Student: The binder covers a mostly helical surface of the bacterial transcriptional regulator SarZ, with some loop residues alongside.

The target sequence is MDDLLKLDKQLCFSVYVLHREIMQQYRTILEEIDLTYPQYITMMALWENDEQTVNQLGAKLFLDNGTLTPLLKRLETKALLTRTRSKEDERVVKVQLTAQGLQLKEKASCVPMQIFEALKLDYADMVQLKALAEKIVHNVGNS

The 65-residue minibinder starts as SSSDKLEEALLKLHQATAKEYAAAVRKVDDDDDDGEDGEKAVEAAERIHEEVFFLLRLFMFLRNS

How should I read the comparisons?

Tutor: Every structure and binding effect we discuss is computed, not measured. Each variant is compared with the parent sequence, the best design so far.

Student: Quick question: does H49T+E50K make the binder bind better?

Tutor: No, it is predicted to bind worse. These swaps in binder helix 2 shorten one side chain and reverse another's charge. Neither design has a reliable placement on SarZ, so contacts can't explain the drop.

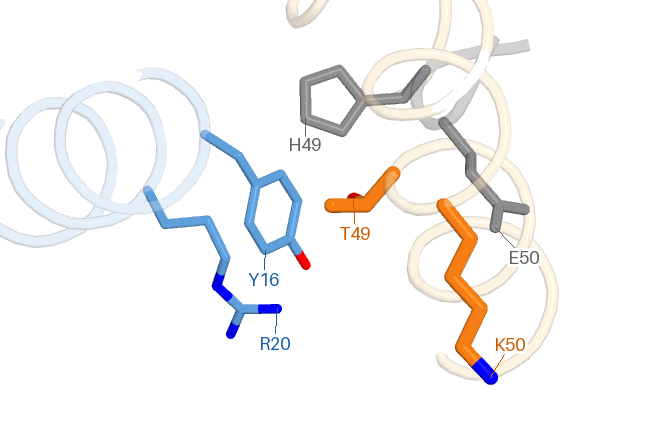
H49T+E50K near target Y16 and R20, with the old binder laid onto the new pose; old side chains are gray, new ones orange and target residues blue. Throughout, dashed lines are the polar contacts of just the one model drawn; some don't hold up in repeat predictions, and the text doesn't count them.

Student: Is the D32G variant predicted to be the better binder?

Tutor: No, predicted comparable. A binder loop loses an acidic side chain, and the placement remains uncertain. The starting design stays the parent sequence.

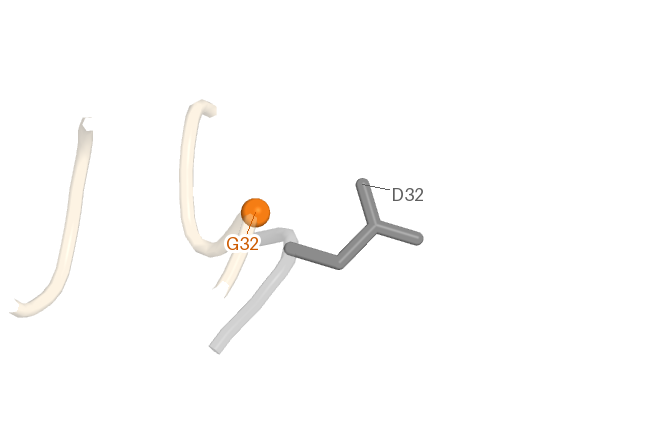
D32G, with no target residue near enough to draw.

Student: Predict the consequence of F53M for target engagement.

Tutor: Probably stronger engagement. The binder now settles into a defined position, with M53 on helix 2 against target L63. Flexible methionine may fit where a rigid ring cannot. This becomes the parent sequence.

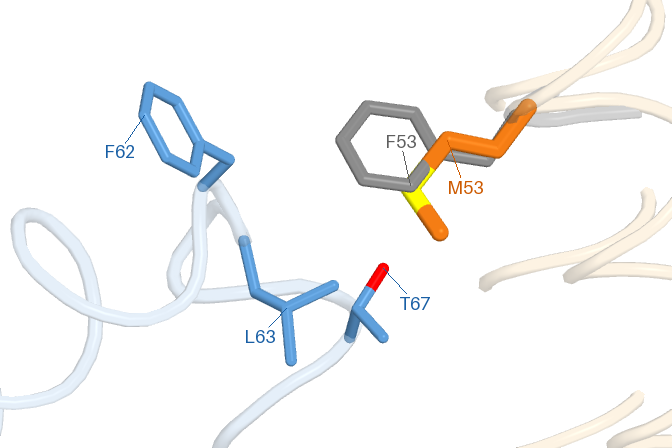
F53M with target F62, L63 and T67.

Student: Does L58F+F61R render the binder less effective?

Tutor: Yes, predicted less effective. In the parent sequence, helix 2 rests L58 on target C12 and V15, and F61 on target V140. The variant has no dependable placement. Extra bulk or a charge could each disturb this nonpolar patch.

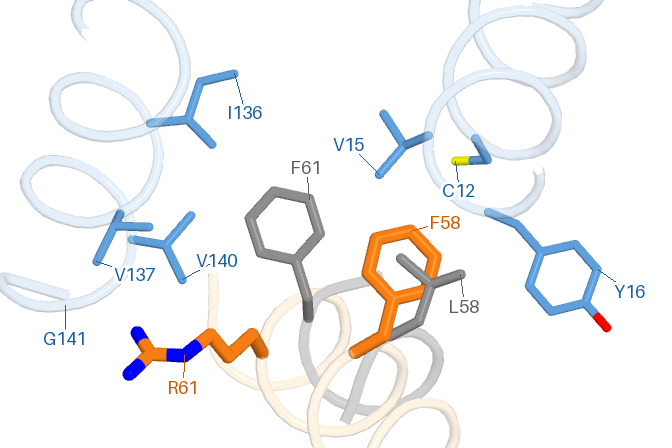
L58F+F61R with target C12, V15, Y16 and V140.

Student: Does A18L make it bind better?

Tutor: No, predicted binding goes down. A18 on binder helix 1 only grazes target G66, and with leucine the docking becomes uncertain. There may be little room so near the target's backbone.

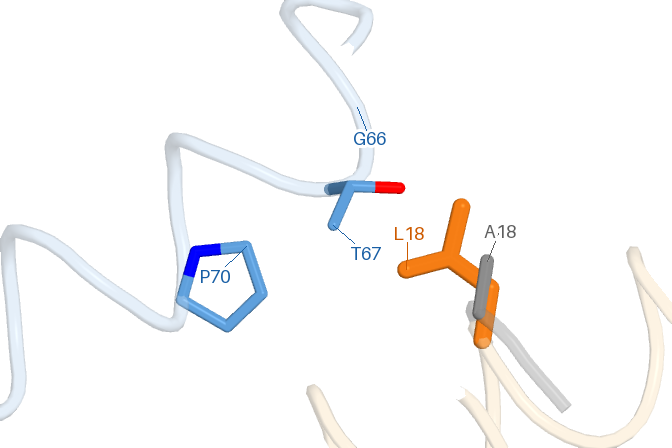
A18L with target G66, T67 and P70.

Student: Is E46V+F61A predicted to be the better binder?

Tutor: No, predicted far worse. Binder E46, on helix 2, hydrogen-bonds to target T36 and lies against T36 and P38, while binder F61 covers target V140. Valine's side chain cannot make that bond, and alanine offers less surface. Either could explain why the variant finds no clear position.

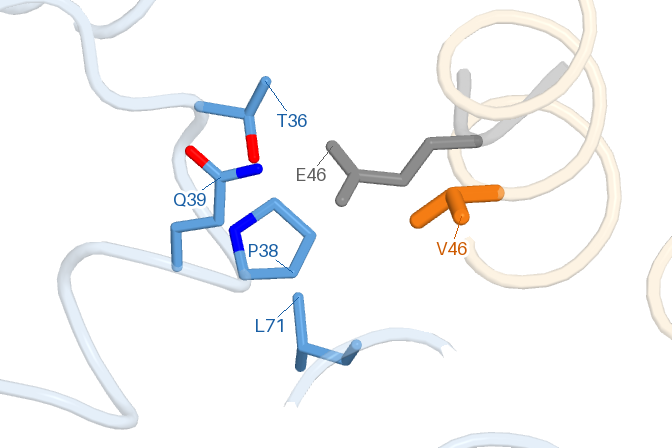
E46V with target T36, P38, Q39 and L71.

Student: What should E46H alone do to engagement?

Tutor: Probably much weaker engagement, again without a reliable placement. This isolates binder position 46. Histidine can form hydrogen bonds, so glutamate's particular shape or charge seems to matter beside target T36 and P38.

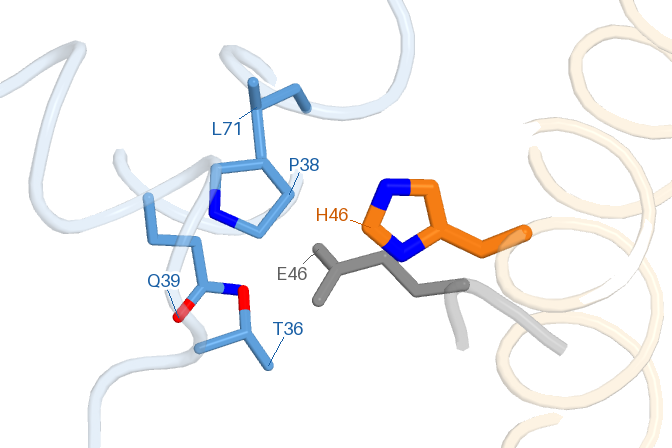
E46H with target T36, P38, Q39 and L71.

Student: Does L55F+R57F+L62W render the binder less effective?

Tutor: Yes, predicted less effective. On binder helix 2, F55 still meets target Y16, and W62 still meets target D8 and C12. But binder R57 lies against target F62 and hydrogen-bonds to its backbone, whereas F57 holds no lasting contact. Elsewhere, binder M53 gains target T67 and binder V25 loses target R74. Losing the arginine is a plausible cause, though it isn't isolated.

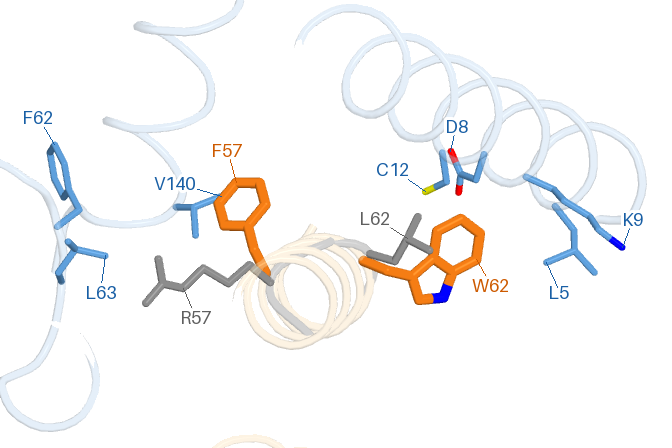
R57F+L62W with target D8, C12, F62 and L63.

Student: Does A18T+E43G+E46F improve binding?

Tutor: No, modelled binding is far worse, with no trustworthy placement. In the parent sequence, binder A18 skims target G66, and binder E43 and E46 both touch target T36. Removing E46's hydrogen bond may be enough, given E46H, but glycine could also loosen helix 2 and threonine could crowd the target.

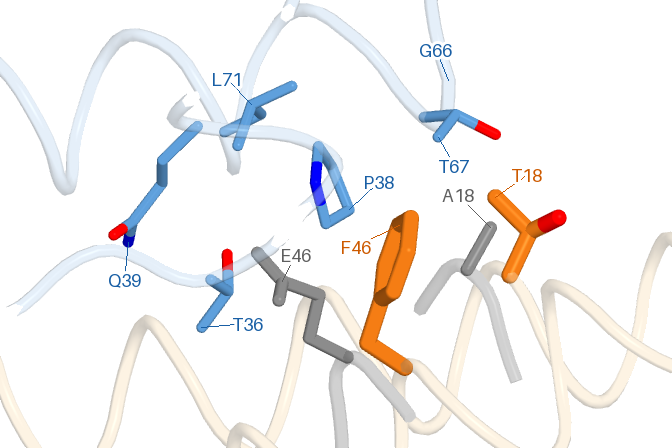
A18T+E46F with target T36, P38, G66 and T67.

Student: Is R26D+E50F predicted to be the better binder?

Tutor: Yes, predicted far better. On binder helix 1, R26 has no lasting partner, whereas D26 forms a salt bridge with target K73. On helix 2, E50 touches target P38, while F50 also reaches target L63 and T67, a largely nonpolar patch that likely suits a ring better than a charge.

Elsewhere, binder M53 gains target T67, binder V25 loses target R74, and binder E39 nears the like-charged target D34. The credit can't be divided, and both swaps enter the parent sequence.

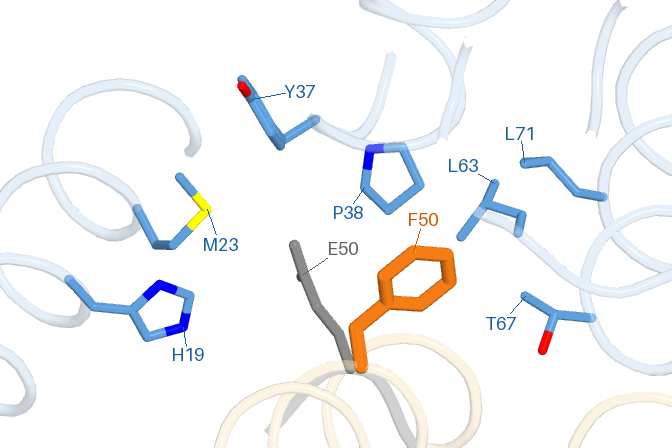
E50F with target P38, L63, T67 and L71.

Student: Predict the consequence of L6I for engagement.

Tutor: Probably no change. Neither leucine nor isoleucine at this spot on binder helix 1 keeps contact with SarZ. L6 stays.

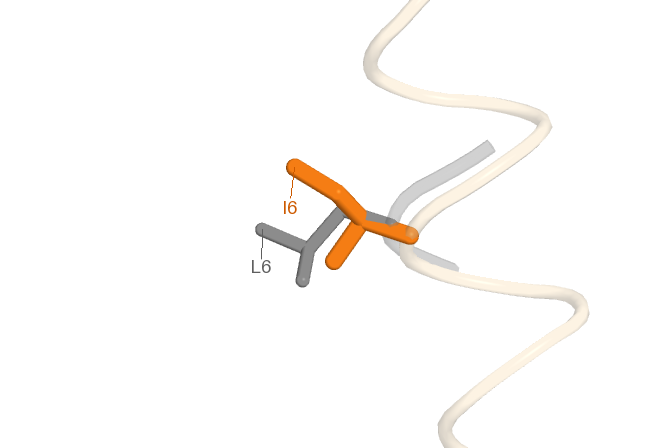
L6I, with no target residue near enough to draw.

Student: Does H14R+F50G+F54Y render the binder less effective?

Tutor: Yes, predicted far less effective, and its position becomes uncertain. In the parent sequence, binder H14 on helix 1 brushes target D64 and T67, and binder F54 on helix 2 nestles against target V15, Y16 and H19. Glycine strips the F50 ring from its patch, a likely cost, though the new charge and hydroxyl may also contribute.

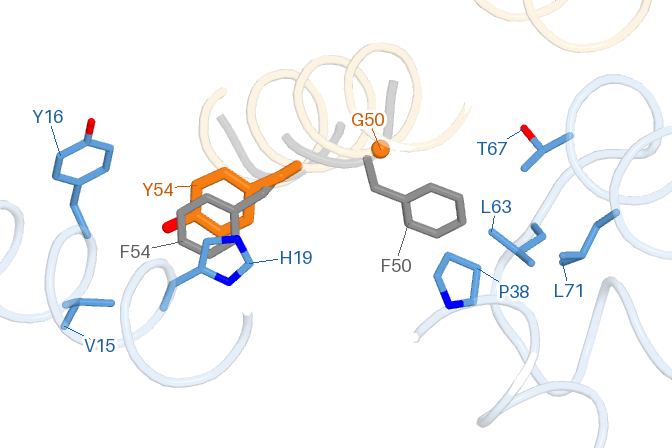
F50G+F54Y with target V15, Y16, H19, P38, L63 and T67.

Student: Does V25Y+F50M make it bind better?

Tutor: No, it is expected to bind far worse, with no settled placement. V25 on binder helix 1 fits against target P70 and K73, where tyrosine may be too large. Methionine may also replace the binder's F50 ring poorly over target P38, L63 and T67. The two effects can't be separated.

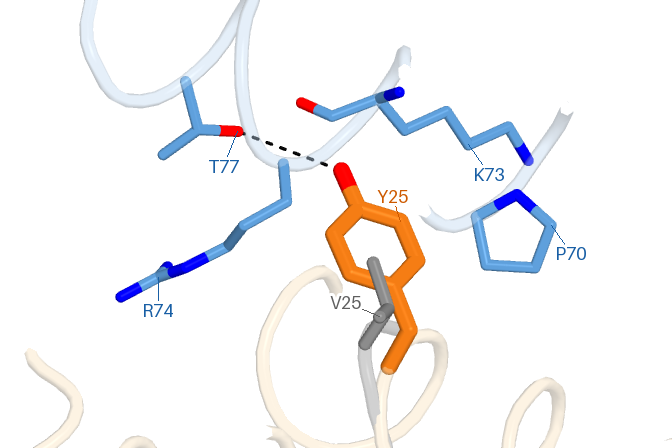
V25Y with target P70, K73, R74 and T77.

Student: Is the D26W variant predicted to be the better binder?

Tutor: No, predicted comparable. Tryptophan trades the salt bridge with target K73 for packing against target T69 and K73. Binder E51 gains a salt bridge to target R20, while binder D29 loses its hydrogen bond to target T77. These changes may offset each other. D26 stays, though its bridge looks replaceable.

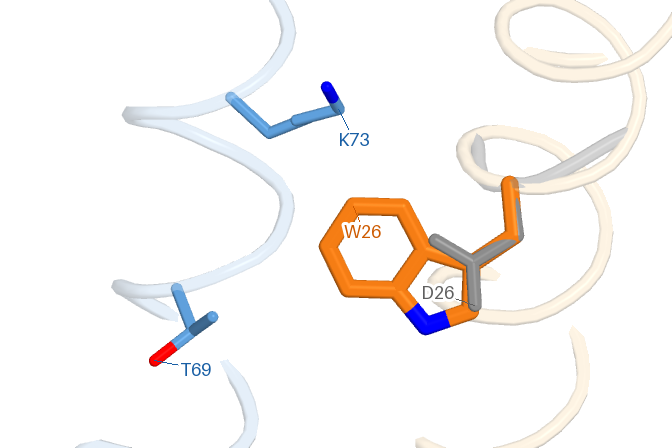
D26W with target T69 and K73.

Student: What should M53T do to engagement?

Tutor: Probably weaker engagement. Binder M53 spans target L63 and T67, and threonine keeps hold of neither. Taken with the starting phenylalanine, this suggests the position needs both reach and flexibility.

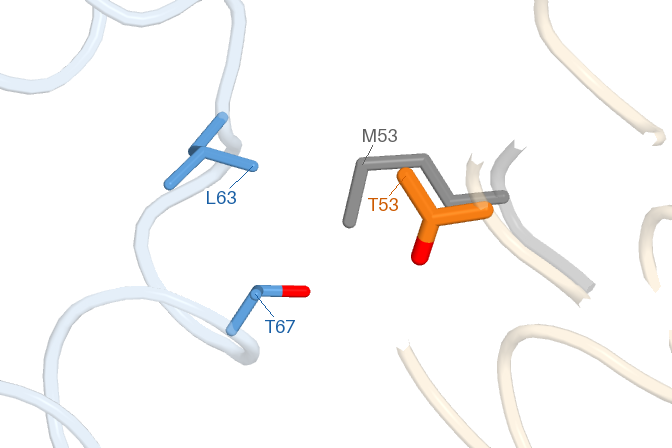
M53T with target L63 and T67.

Student: Does V42F render the binder less effective?

Tutor: Yes, predicted less effective. V42 on binder helix 2 just grazes target R74. Phenylalanine presses against it, and binder V28 joins in, but binder D29 loses its packing with target K73 and binder M53 loses target T67. The bulk may shift the binder, improving one contact at the expense of others.

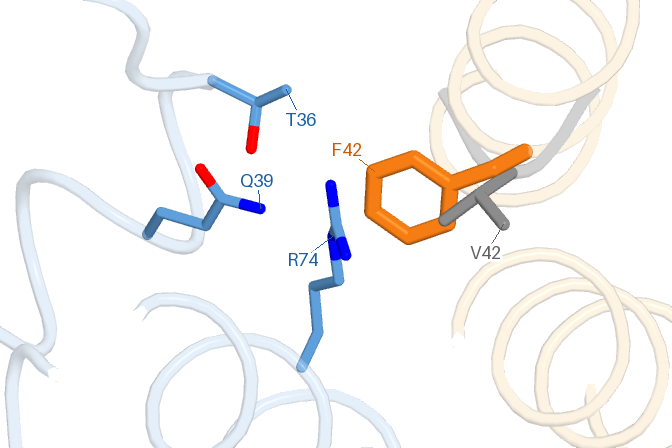
V42F with target T36, Q39 and R74.

Student: Does E39D+E43K+F61L make it bind better?

Tutor: Yes, predicted binding goes up. On binder helix 2, E43 sits near target D34, acid beside acid. K43 forms a salt bridge there and still touches target T36. Binder D39, like E39, pairs with target R74 while remaining near target D34. Binder L61 keeps the contact with target V140, and binder V25 regains target R74. The charge reversal is the likeliest reason, but it isn't isolated. All three swaps enter the parent sequence.

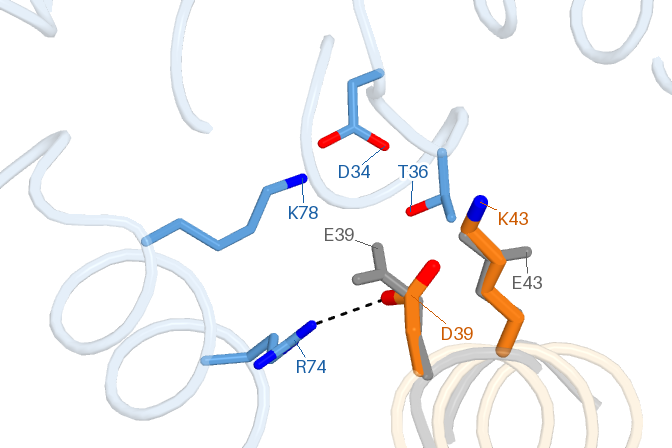
E39D+E43K with target D34, T36, R74 and K78.

Student: Is K43L+E46R+L58S predicted to be the better binder?

Tutor: No, predicted far worse, without a reliable docking position. The binder gives up K43, which pairs with target D34, E46, which hydrogen-bonds to target T36, and L58, which covers target C12. Any could matter, and the result fits the other E46 replacements.

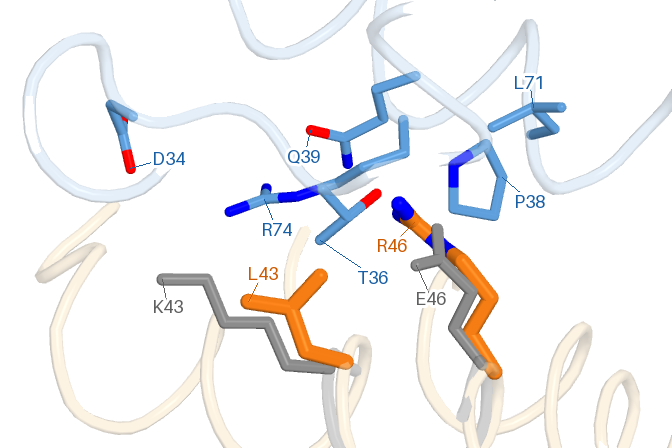
K43L+E46R with target D34, T36 and P38, the variant laid onto the earlier design's pose.

Student: Predict the consequence of D32G in the current parent sequence.

Tutor: Probably no change in engagement. This binder loop position has no lasting contact with SarZ as either aspartate or glycine, and the swap isn't kept.

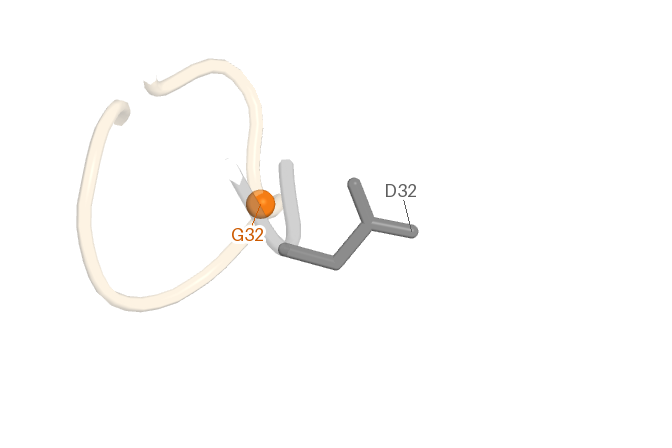
D32G, with no target residue close enough to show.

Student: Which design comes out best overall?

Tutor: The one carrying R26D+E39D+E43K+E50F+F53M+F61L. It is predicted to bind far better than the start, with a confidently modelled interface.

Its sequence is SSSDKLEEALLKLHQATAKEYAAAVDKVDDDDDDGEDGDKAVKAAERIHFEVMFLLRLFMLLRNS

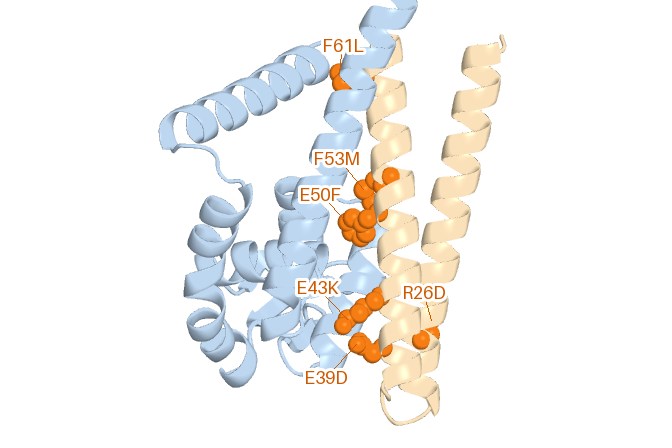
The whole final complex, with the target pale blue, the binder pale orange and side chains that differ from the start as orange spheres.

Student: So what does this target want from a binder?

Tutor: The predictions favor a nonpolar face on binder helix 2: aromatic F50 over target P38, L63 and T67, long, flexible M53 beside it, and F54 against target V15, Y16 and H19. Binder leucines 58 and 62 extend that face to target C12, and leucine 61 to target V140.

They also favor keeping the polar contacts around it. The clearest case is binder E46 at target T36, since every variant replacing it fares far worse. Binder R57 and H49 hydrogen-bond to the target's F62 backbone and T67 respectively, though neither is swapped alone.

Complementary charges appear welcome: binder K43 opposite target D34, binder D39 opposite target R74, and binder D26 and D29 opposite target K73, although tryptophan serves about as well at 26. On helix 1, binder Y21, A22 and V25 gather around target P70.

The predictions argue against extra bulk at binder positions 18 and 42, threonine or phenylalanine at 53, and losing E46. From combined swaps only, they also discourage enlarging V25 or giving up F50, R57 or L58.